# A helical minibinder for a lactose/cellobiose-specific IIA subunit

The surface this binder covers is a stretch of helices where methionines, leucines and aromatic rings lie among charged side chains. It belongs to the lactose/cellobiose-specific IIA subunit of a phosphotransferase system (PTS) from Coriobacteriaceae.

Target sequence: MEMMTMSSDVQMDETQIACFSIISYVGEAKSCYMEALRAARKGEFDQARTLVEQGSAHFAEGHQAHGTLITREAATGDVPTSLLLMHAEAQLMDAESCKTYTVEFIELHEELTALRKGMAAA

Starting binder, 70 residues: MITAEDLRRMATRIVRRHAEKYLKMLEELAKKRGVKDIEEFMEEFRKEAEKNIKEFEKIQKELFPDDFLN

Predicted starting complex, target first:
């Protein structure tokens, strides 16, 4: 009996941990995007953009981990890991959308805030 | 004519459109990879998307309170 046979379960656990890491990076990215929106509400638009950049860095970590996982799955042919991969891919798609509309809403809020100041001054 | 409620409705529509797009892409990917119970697989993501939209609506009220354009 070889330790590699027992390592097969560890390999599946490592792949599950990698999928969890992707989901965690995506969750951190989405959290940053939501905090960016809250900063924009306070009129702190430079801080809002900084938070979007931080969220984008977390997203990039998830995207890199996804690429590594794809390479590893191709080498092993593990079907159950493929379903976990699809779940991670759905999370990445959701986070990318969240970034897109977060940036749009920050810009809109900034423009509307400037218009409100102009209307109040009149 | 634009009210804070109009802005919130527009924001929710945009978020819902993005969710529908990625759910469609995910469904196509699931079919391509031979997922047998596609309906059961997709139901979890549809429920999660609706939950996320509801969370976003709470943030929208913070971003565009009723007196935002007053």
């Amino acid at each position: 009996m070889e330790m590699m046979t027992m390592s097969s379960d560890v390999q599946m656990d490592e792949t599950q941990i990698a999928c969890f890491s992707i989901i965690s990076y995506v969750g951190e990215a989405k959290s940053c995007y939501m905090e960016a929106l809250r900063a924009a509400r306070k009129g702190e638009f430079d801080q809002a953009r900084t938070l979007v950049e931080q969220g984008s860095a977390h997203f990039a970590e998830g995207h890199q981990a996804h690429g590594t996982l794809i390479t590893r799955e191709a080498a092993t042919g593990d079907v159950p890991t493929s379903l976990l991969l699809m779940h991670a891919e759905a999370q990445l798609m959701d986070a990318e959308s969240c970034k897109t509309y977060t940036v749009e809403f920050i810009e809109l809020h900034e423009e509307l805030t400037a218009l409100r100041k102009g209307m109040a001054a009149a | 004519m634009i009210t804070a409620e109009d802005l919130r409705r527009m924001a929710t529509r945009i978020v819902r459109r993005h969710a529908e797009k990625y759910l469609k892409m995910l469904e196509e990917l699931a079919k391509k990879r031979g997922v047998k119970d596609i309906e059961e697989f997709m139901e979890e993501f549809r429920k999660e998307a609706e939950k996320n939209i509801k969370e976003f609506e709470k943030i929208q009220k913070e971003l565009f309170p009723d007196d935002f354009l007053n």

The binder meets this surface with two helices, the loop between them and a tail loop. Every structure and effect on binding described here comes from computer models of the complex, with nothing measured. Each mutant is made from the running best, initially the starting binder, and compared with it.

## I59E

Q: What happens when binder I59, in the second helix, becomes glutamate?

A: Predicted affinity is far lower. Isoleucine rests against target M34 and L37, while the mutant has no reliable placement on the target. A charge probably sits poorly against these nonpolar side chains, and I59 stays.

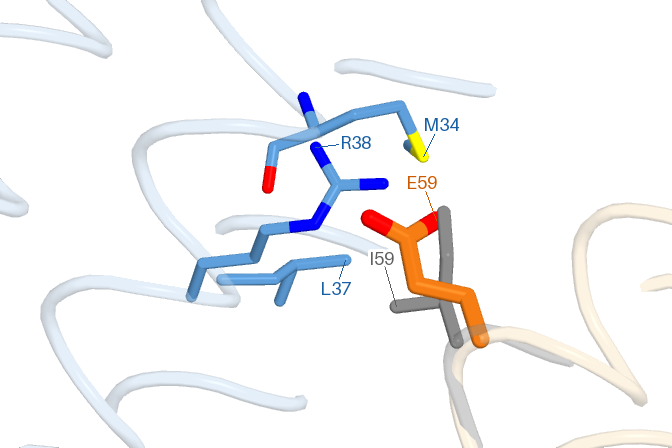
I59E, overlaid on the earlier pose, with the old side chain in gray, the new in orange and target M34, L37 and R38 in blue. Throughout, dashed lines are the polar contacts of just the one model drawn; the text goes by what most predictions agree on, which may be fewer bonds.

## F64L

Q: How does leucine compare with the phenylalanine at binder position 64, in the tail loop?

A: It gives lower predicted affinity. F64 lies against target H109, and with leucine the binding arrangement becomes uncertain. Both side chains are hydrophobic, so the ring's size or flat face may matter. F64 is kept.

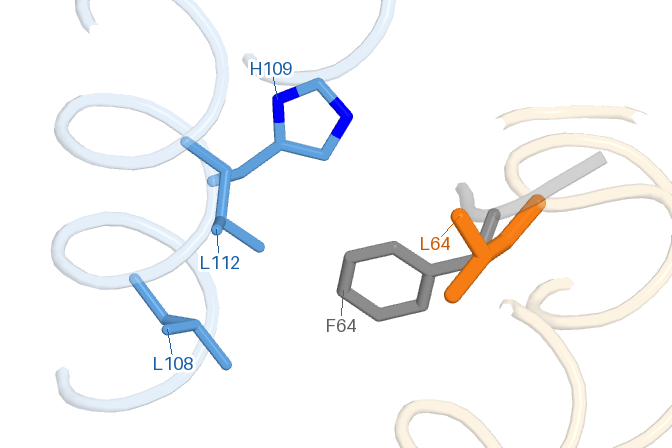
F64L, overlaid on the earlier pose, beside target L108, H109 and L112.

## F64H

Q: And if binder F64 becomes another ring, histidine?

A: Predicted affinity is lower here too, so the running best is unchanged. No dependable model shows what becomes of the contact with target H109. Histidine is smaller and more polar than phenylalanine, which suggests that a ring alone is not enough.

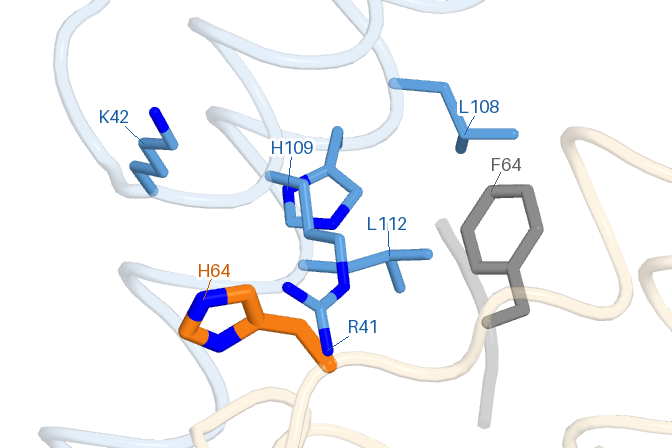
F64H, overlaid on the earlier pose, with target R41, K42, L108, H109 and L112.

## L29Q and F64H

Q: What if F64H is paired with L29Q, in the binder's first helix?

A: The pair lowers predicted affinity and is set aside. L29 touches target E89 and F64 touches target H109, but their more polar replacements cannot be placed with confidence. F64H is unfavorable alone, so the part played by L29Q is unclear.

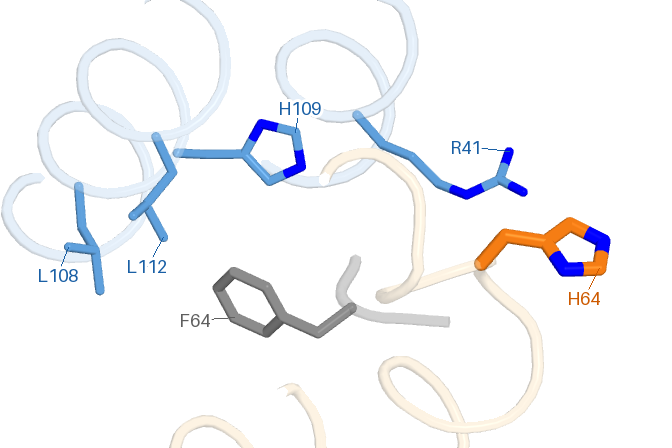
F64H in the double mutant, overlaid on the earlier pose, near target R41, L108, H109 and L112.

## M10V and L63H

Q: What comes of M10V in the binder's first helix together with L63H at the end of its second?

A: Predicted affinity is lower, and neither mutation is kept. M10 only grazes target L108, whereas L63 lies against target R41 and H109, with a backbone hydrogen bond to the latter. That makes L63H the likelier cause, though the mutations are not separated and the mutant's pose is uncertain.

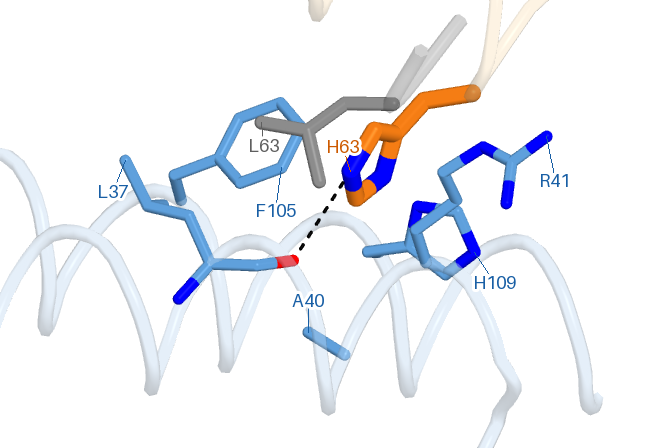
L63H with target L37, A40, R41, F105 and H109.

## F64W

Q: What does tryptophan do in place of F64 in the binder's tail?

A: It makes predicted affinity far higher. Where phenylalanine meets target H109, tryptophan also reaches F105 and L108, and it hydrogen bonds to H109. Its broad double ring, which carries an NH donor, plausibly covers a patch that the smaller side chains cannot.

Nearby, binder E62 trades a backbone hydrogen bond with target R41 for a salt bridge, and binder L63 loses its backbone hydrogen bond to target H109. This mutant becomes the running best.

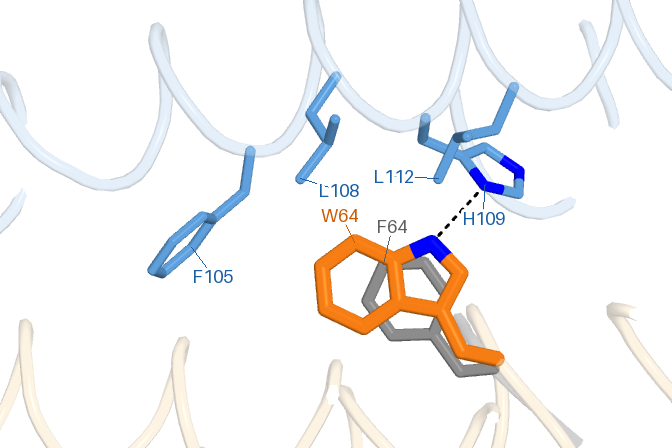
F64W with target F105, L108, H109 and L112.

## L63K

Q: With W64 in place, how does lysine fare at binder L63, next door?

A: Predicted affinity is far lower, and leucine stays. L63 sits against target R41 and H109, while the mutant finds no convincing pose. Lysine may spoil that packing and bring a positive charge too near the arginine.

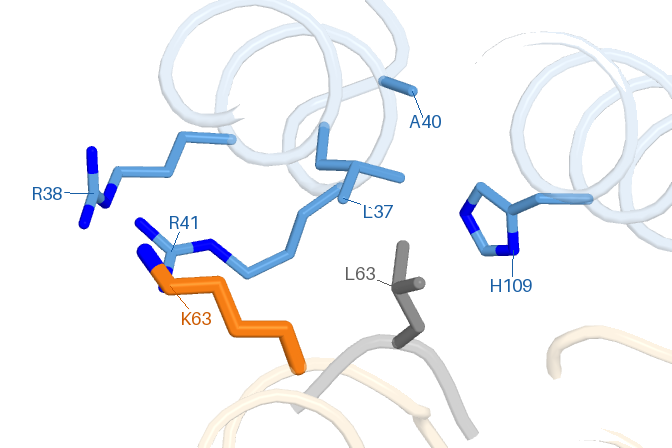
L63K, overlaid on the earlier pose, among target L37, R38, A40, R41 and H109.

## L7F and E62K

Q: What follows from L7F, early in the binder's first helix, plus E62K, late in its second?

A: The result is far lower predicted affinity, and both are dropped. F7 keeps leucine's contact with target L112 and adds L108, but K62 hardly reaches target R41, glutamate's salt-bridge partner. Binder L63 gains target L37, while binder H18 loses target S97 and binder F56 loses target L37 and Y101. The charge reversal, the added bulk or both could be responsible.

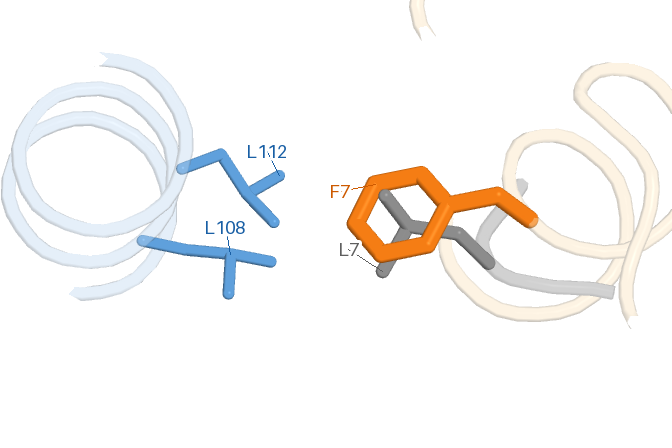
L7F beside target L108 and L112.

## I14L

Q: How does the binder respond when I14, in its first helix, becomes the isomer leucine?

A: Its predicted affinity is lower, so I14 remains. Both side chains touch target F105, and the contacts do not explain the difference.

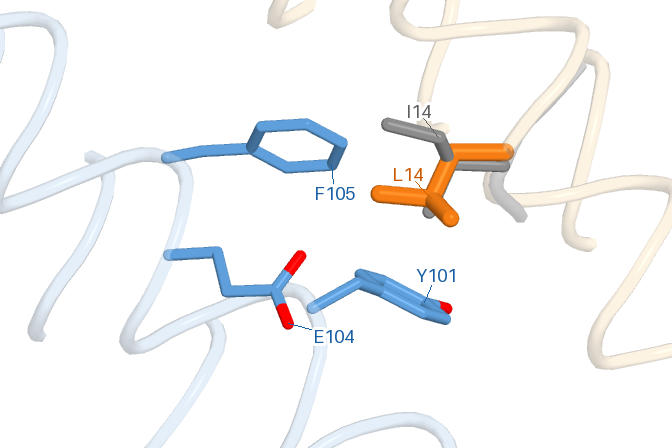
I14L with target Y101, E104 and F105.

## I14W

Q: What about tryptophan in place of binder I14?

A: Predicted affinity comes out far lower. W14 keeps the contact with target F105 and adds E104, but binder H18, a turn along the helix, loses target S97. Since leucine is also unfavorable, this position may prefer isoleucine's compact shape, branched near the backbone. The running best stands.

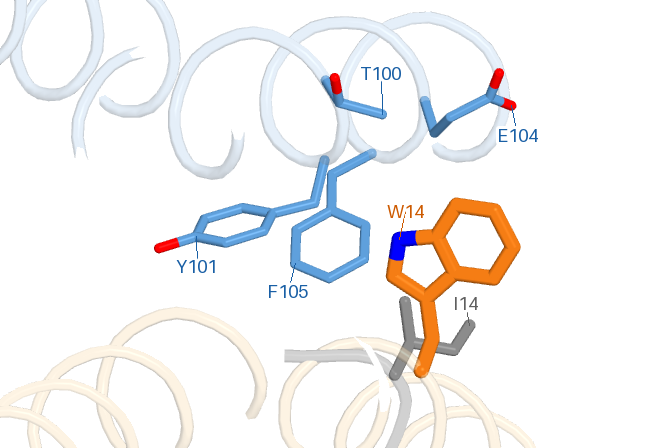
I14W with target T100, Y101, E104 and F105.

## L63E

Q: Suppose binder L63, at the end of the second helix, becomes glutamate. What then?

A: Predicted affinity is far lower, and L63 is retained. Leucine's packing against target R41 and H109 gives way to an unreliable pose, although glutamate could in principle pair with arginine. With both charges disfavored, as is the histidine-containing mutant, this site probably calls for nonpolar packing.

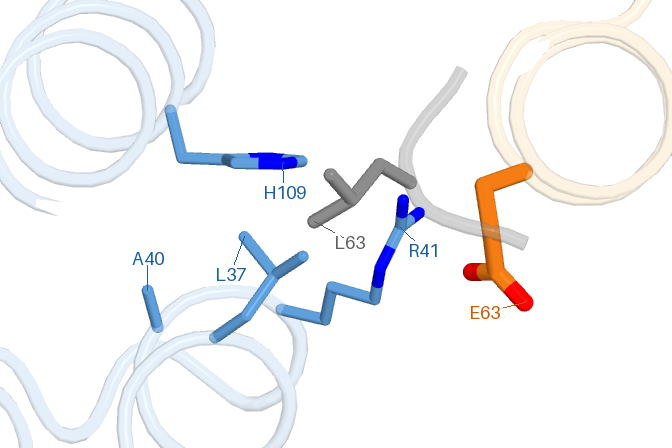
L63E, overlaid on the earlier pose, near target L37, A40, R41 and H109.

## F56V and E62R

Q: What is the effect of F56V with E62R, both in the binder's second helix?

A: Together they lower predicted affinity, and neither is carried forward. V56 keeps phenylalanine's contacts with target Y101 and F105 but loses L37. R62 still touches target R41, with like charges now close together in place of a salt bridge. Binder I14 also loses target F105, and binder H18 loses target S97 and Y101. Shorter reach and repulsion may both contribute.

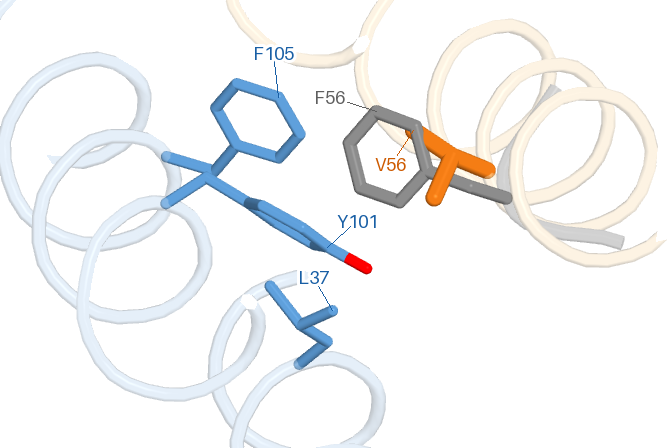
F56V with target L37, Y101 and F105.

## L7V and F41D

Q: How does the binder fare with L7V in its first helix and F41D in its second?

A: Predicted affinity is higher, and both mutations join W64 in the running best. V7 touches target L112 as leucine does. D41 keeps phenylalanine's contact with target L83 but gives up M86, which binder R33 also loses.

Meanwhile, binder Y22 gains a hydrogen bond to target D94, and binder L26 gains target E89 and M93. Smaller side chains may let the first helix settle more snugly, but neither mutation can be credited alone.

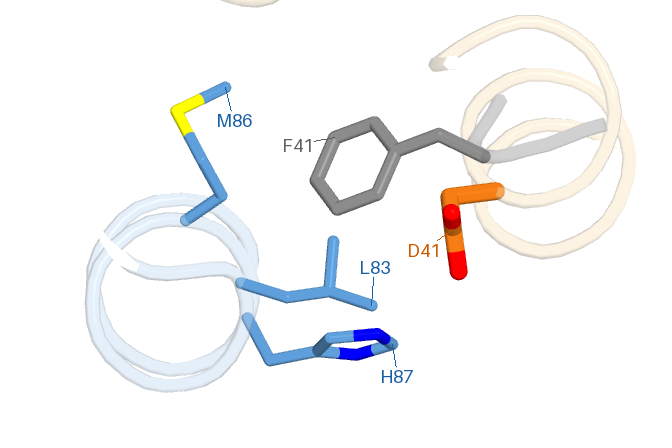
F41D with target L83, M86 and H87.

## F56M

Q: What happens when methionine replaces F56 in the binder's second helix?

A: This mutant has higher predicted affinity and becomes the running best. Methionine touches the same target residues as phenylalanine: M34, L37, Y101 and F105. Elsewhere, binder D41 gains a hydrogen bond to target H87, binder N52 switches its hydrogen bond from target D94 to Y101, and binder I14 loses target F105. Methionine's flexibility may permit these adjustments while preserving a reach that valine lacks.

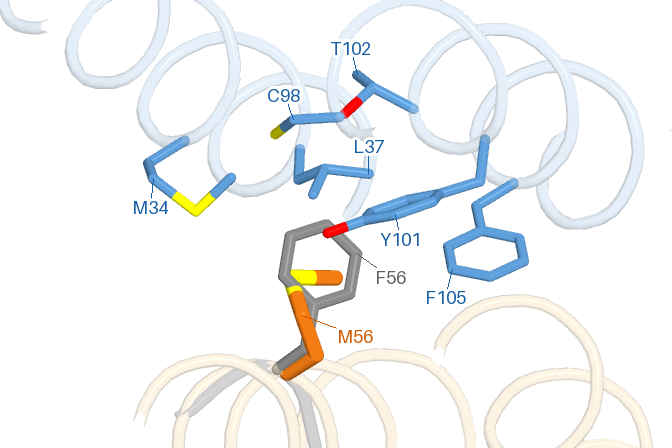
F56M among target M34, L37, C98, Y101, T102 and F105.

## W64F

Q: In this new setting, what if binder W64, in the tail, returns to phenylalanine?

A: Predicted affinity is far lower, so tryptophan stays. W64 lies against target F105, L108, H109 and L112 and hydrogen bonds to H109, while the mutant cannot be positioned reliably. The other retained mutations apparently do not make up for the larger ring.

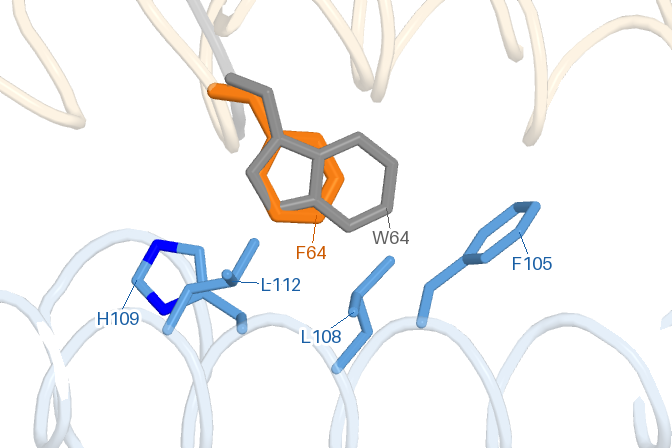
W64F with target F105, L108, H109 and L112.

## D41V

Q: How does valine compare with aspartate at binder position 41, in the second helix?

A: Predicted affinity is about the same, and the running best keeps D41. Valine trades the hydrogen bond with target H87 for contact with target L83. Binder N52 shifts its hydrogen bond from target Y101 back to D94, binder I59 gains target M34, and binder M56 loses target L37. These exchanges seem to balance, suggesting that the charge is dispensable.

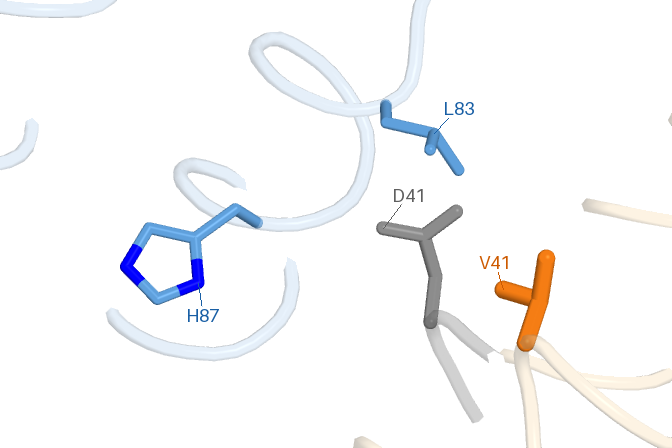
D41V beside target L83 and H87.

## The final design

The best design overall carries L7V, F41D, F56M and F64W, and its predicted affinity is far higher than the starting binder's. Its interface is modelled with confidence.

Final sequence: MITAEDVRRMATRIVRRHAEKYLKMLEELAKKRGVKDIEEDMEEFRKEAEKNIKEMEKIQKELWPDDFLN

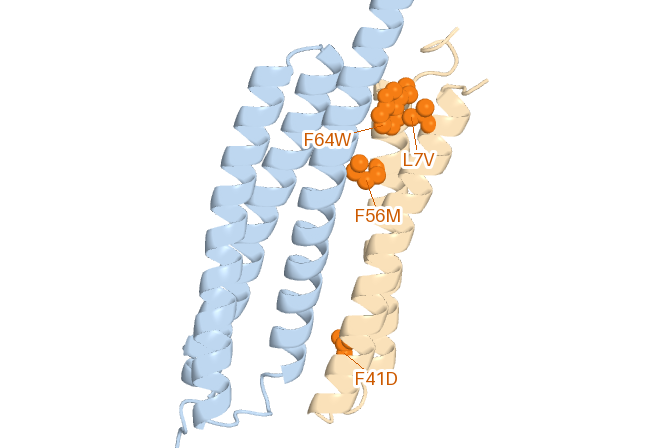
The final complex, with the target in pale blue, the binder in pale orange and the side chains that differ from the start as orange spheres.

## What this target wants from a binder

The predictions most clearly favor tryptophan at binder position 64, spread across target F105, L108, H109 and L112 and hydrogen bonded to H109. They also favor nonpolar side chains along the second helix: leucine at 63 against target R41 and H109, isoleucine at 59 against target L37, and a long, flexible methionine at 56 among target M34, L37, Y101 and F105.

The binder's first helix supplies much of the remaining modelled interface, though most of its positions are not varied here. Its A11, V15 and H18 cover the target from S97 to F105, and its L26 lies between target M86 and M93. Binder Y22 hydrogen bonds to target D94, and binder R33 forms a salt bridge with target E89. Smaller side chains at binder positions 7 and 41 are favored as a pair, with aspartate and valine about equal at 41.

The predictions argue against glutamate at binder position 59, either charge at 63, smaller side chains at 64, and leucine or tryptophan in place of I14. A positive charge at binder position 62, near target R41, also looks unfavorable, though that evidence comes only from double mutants.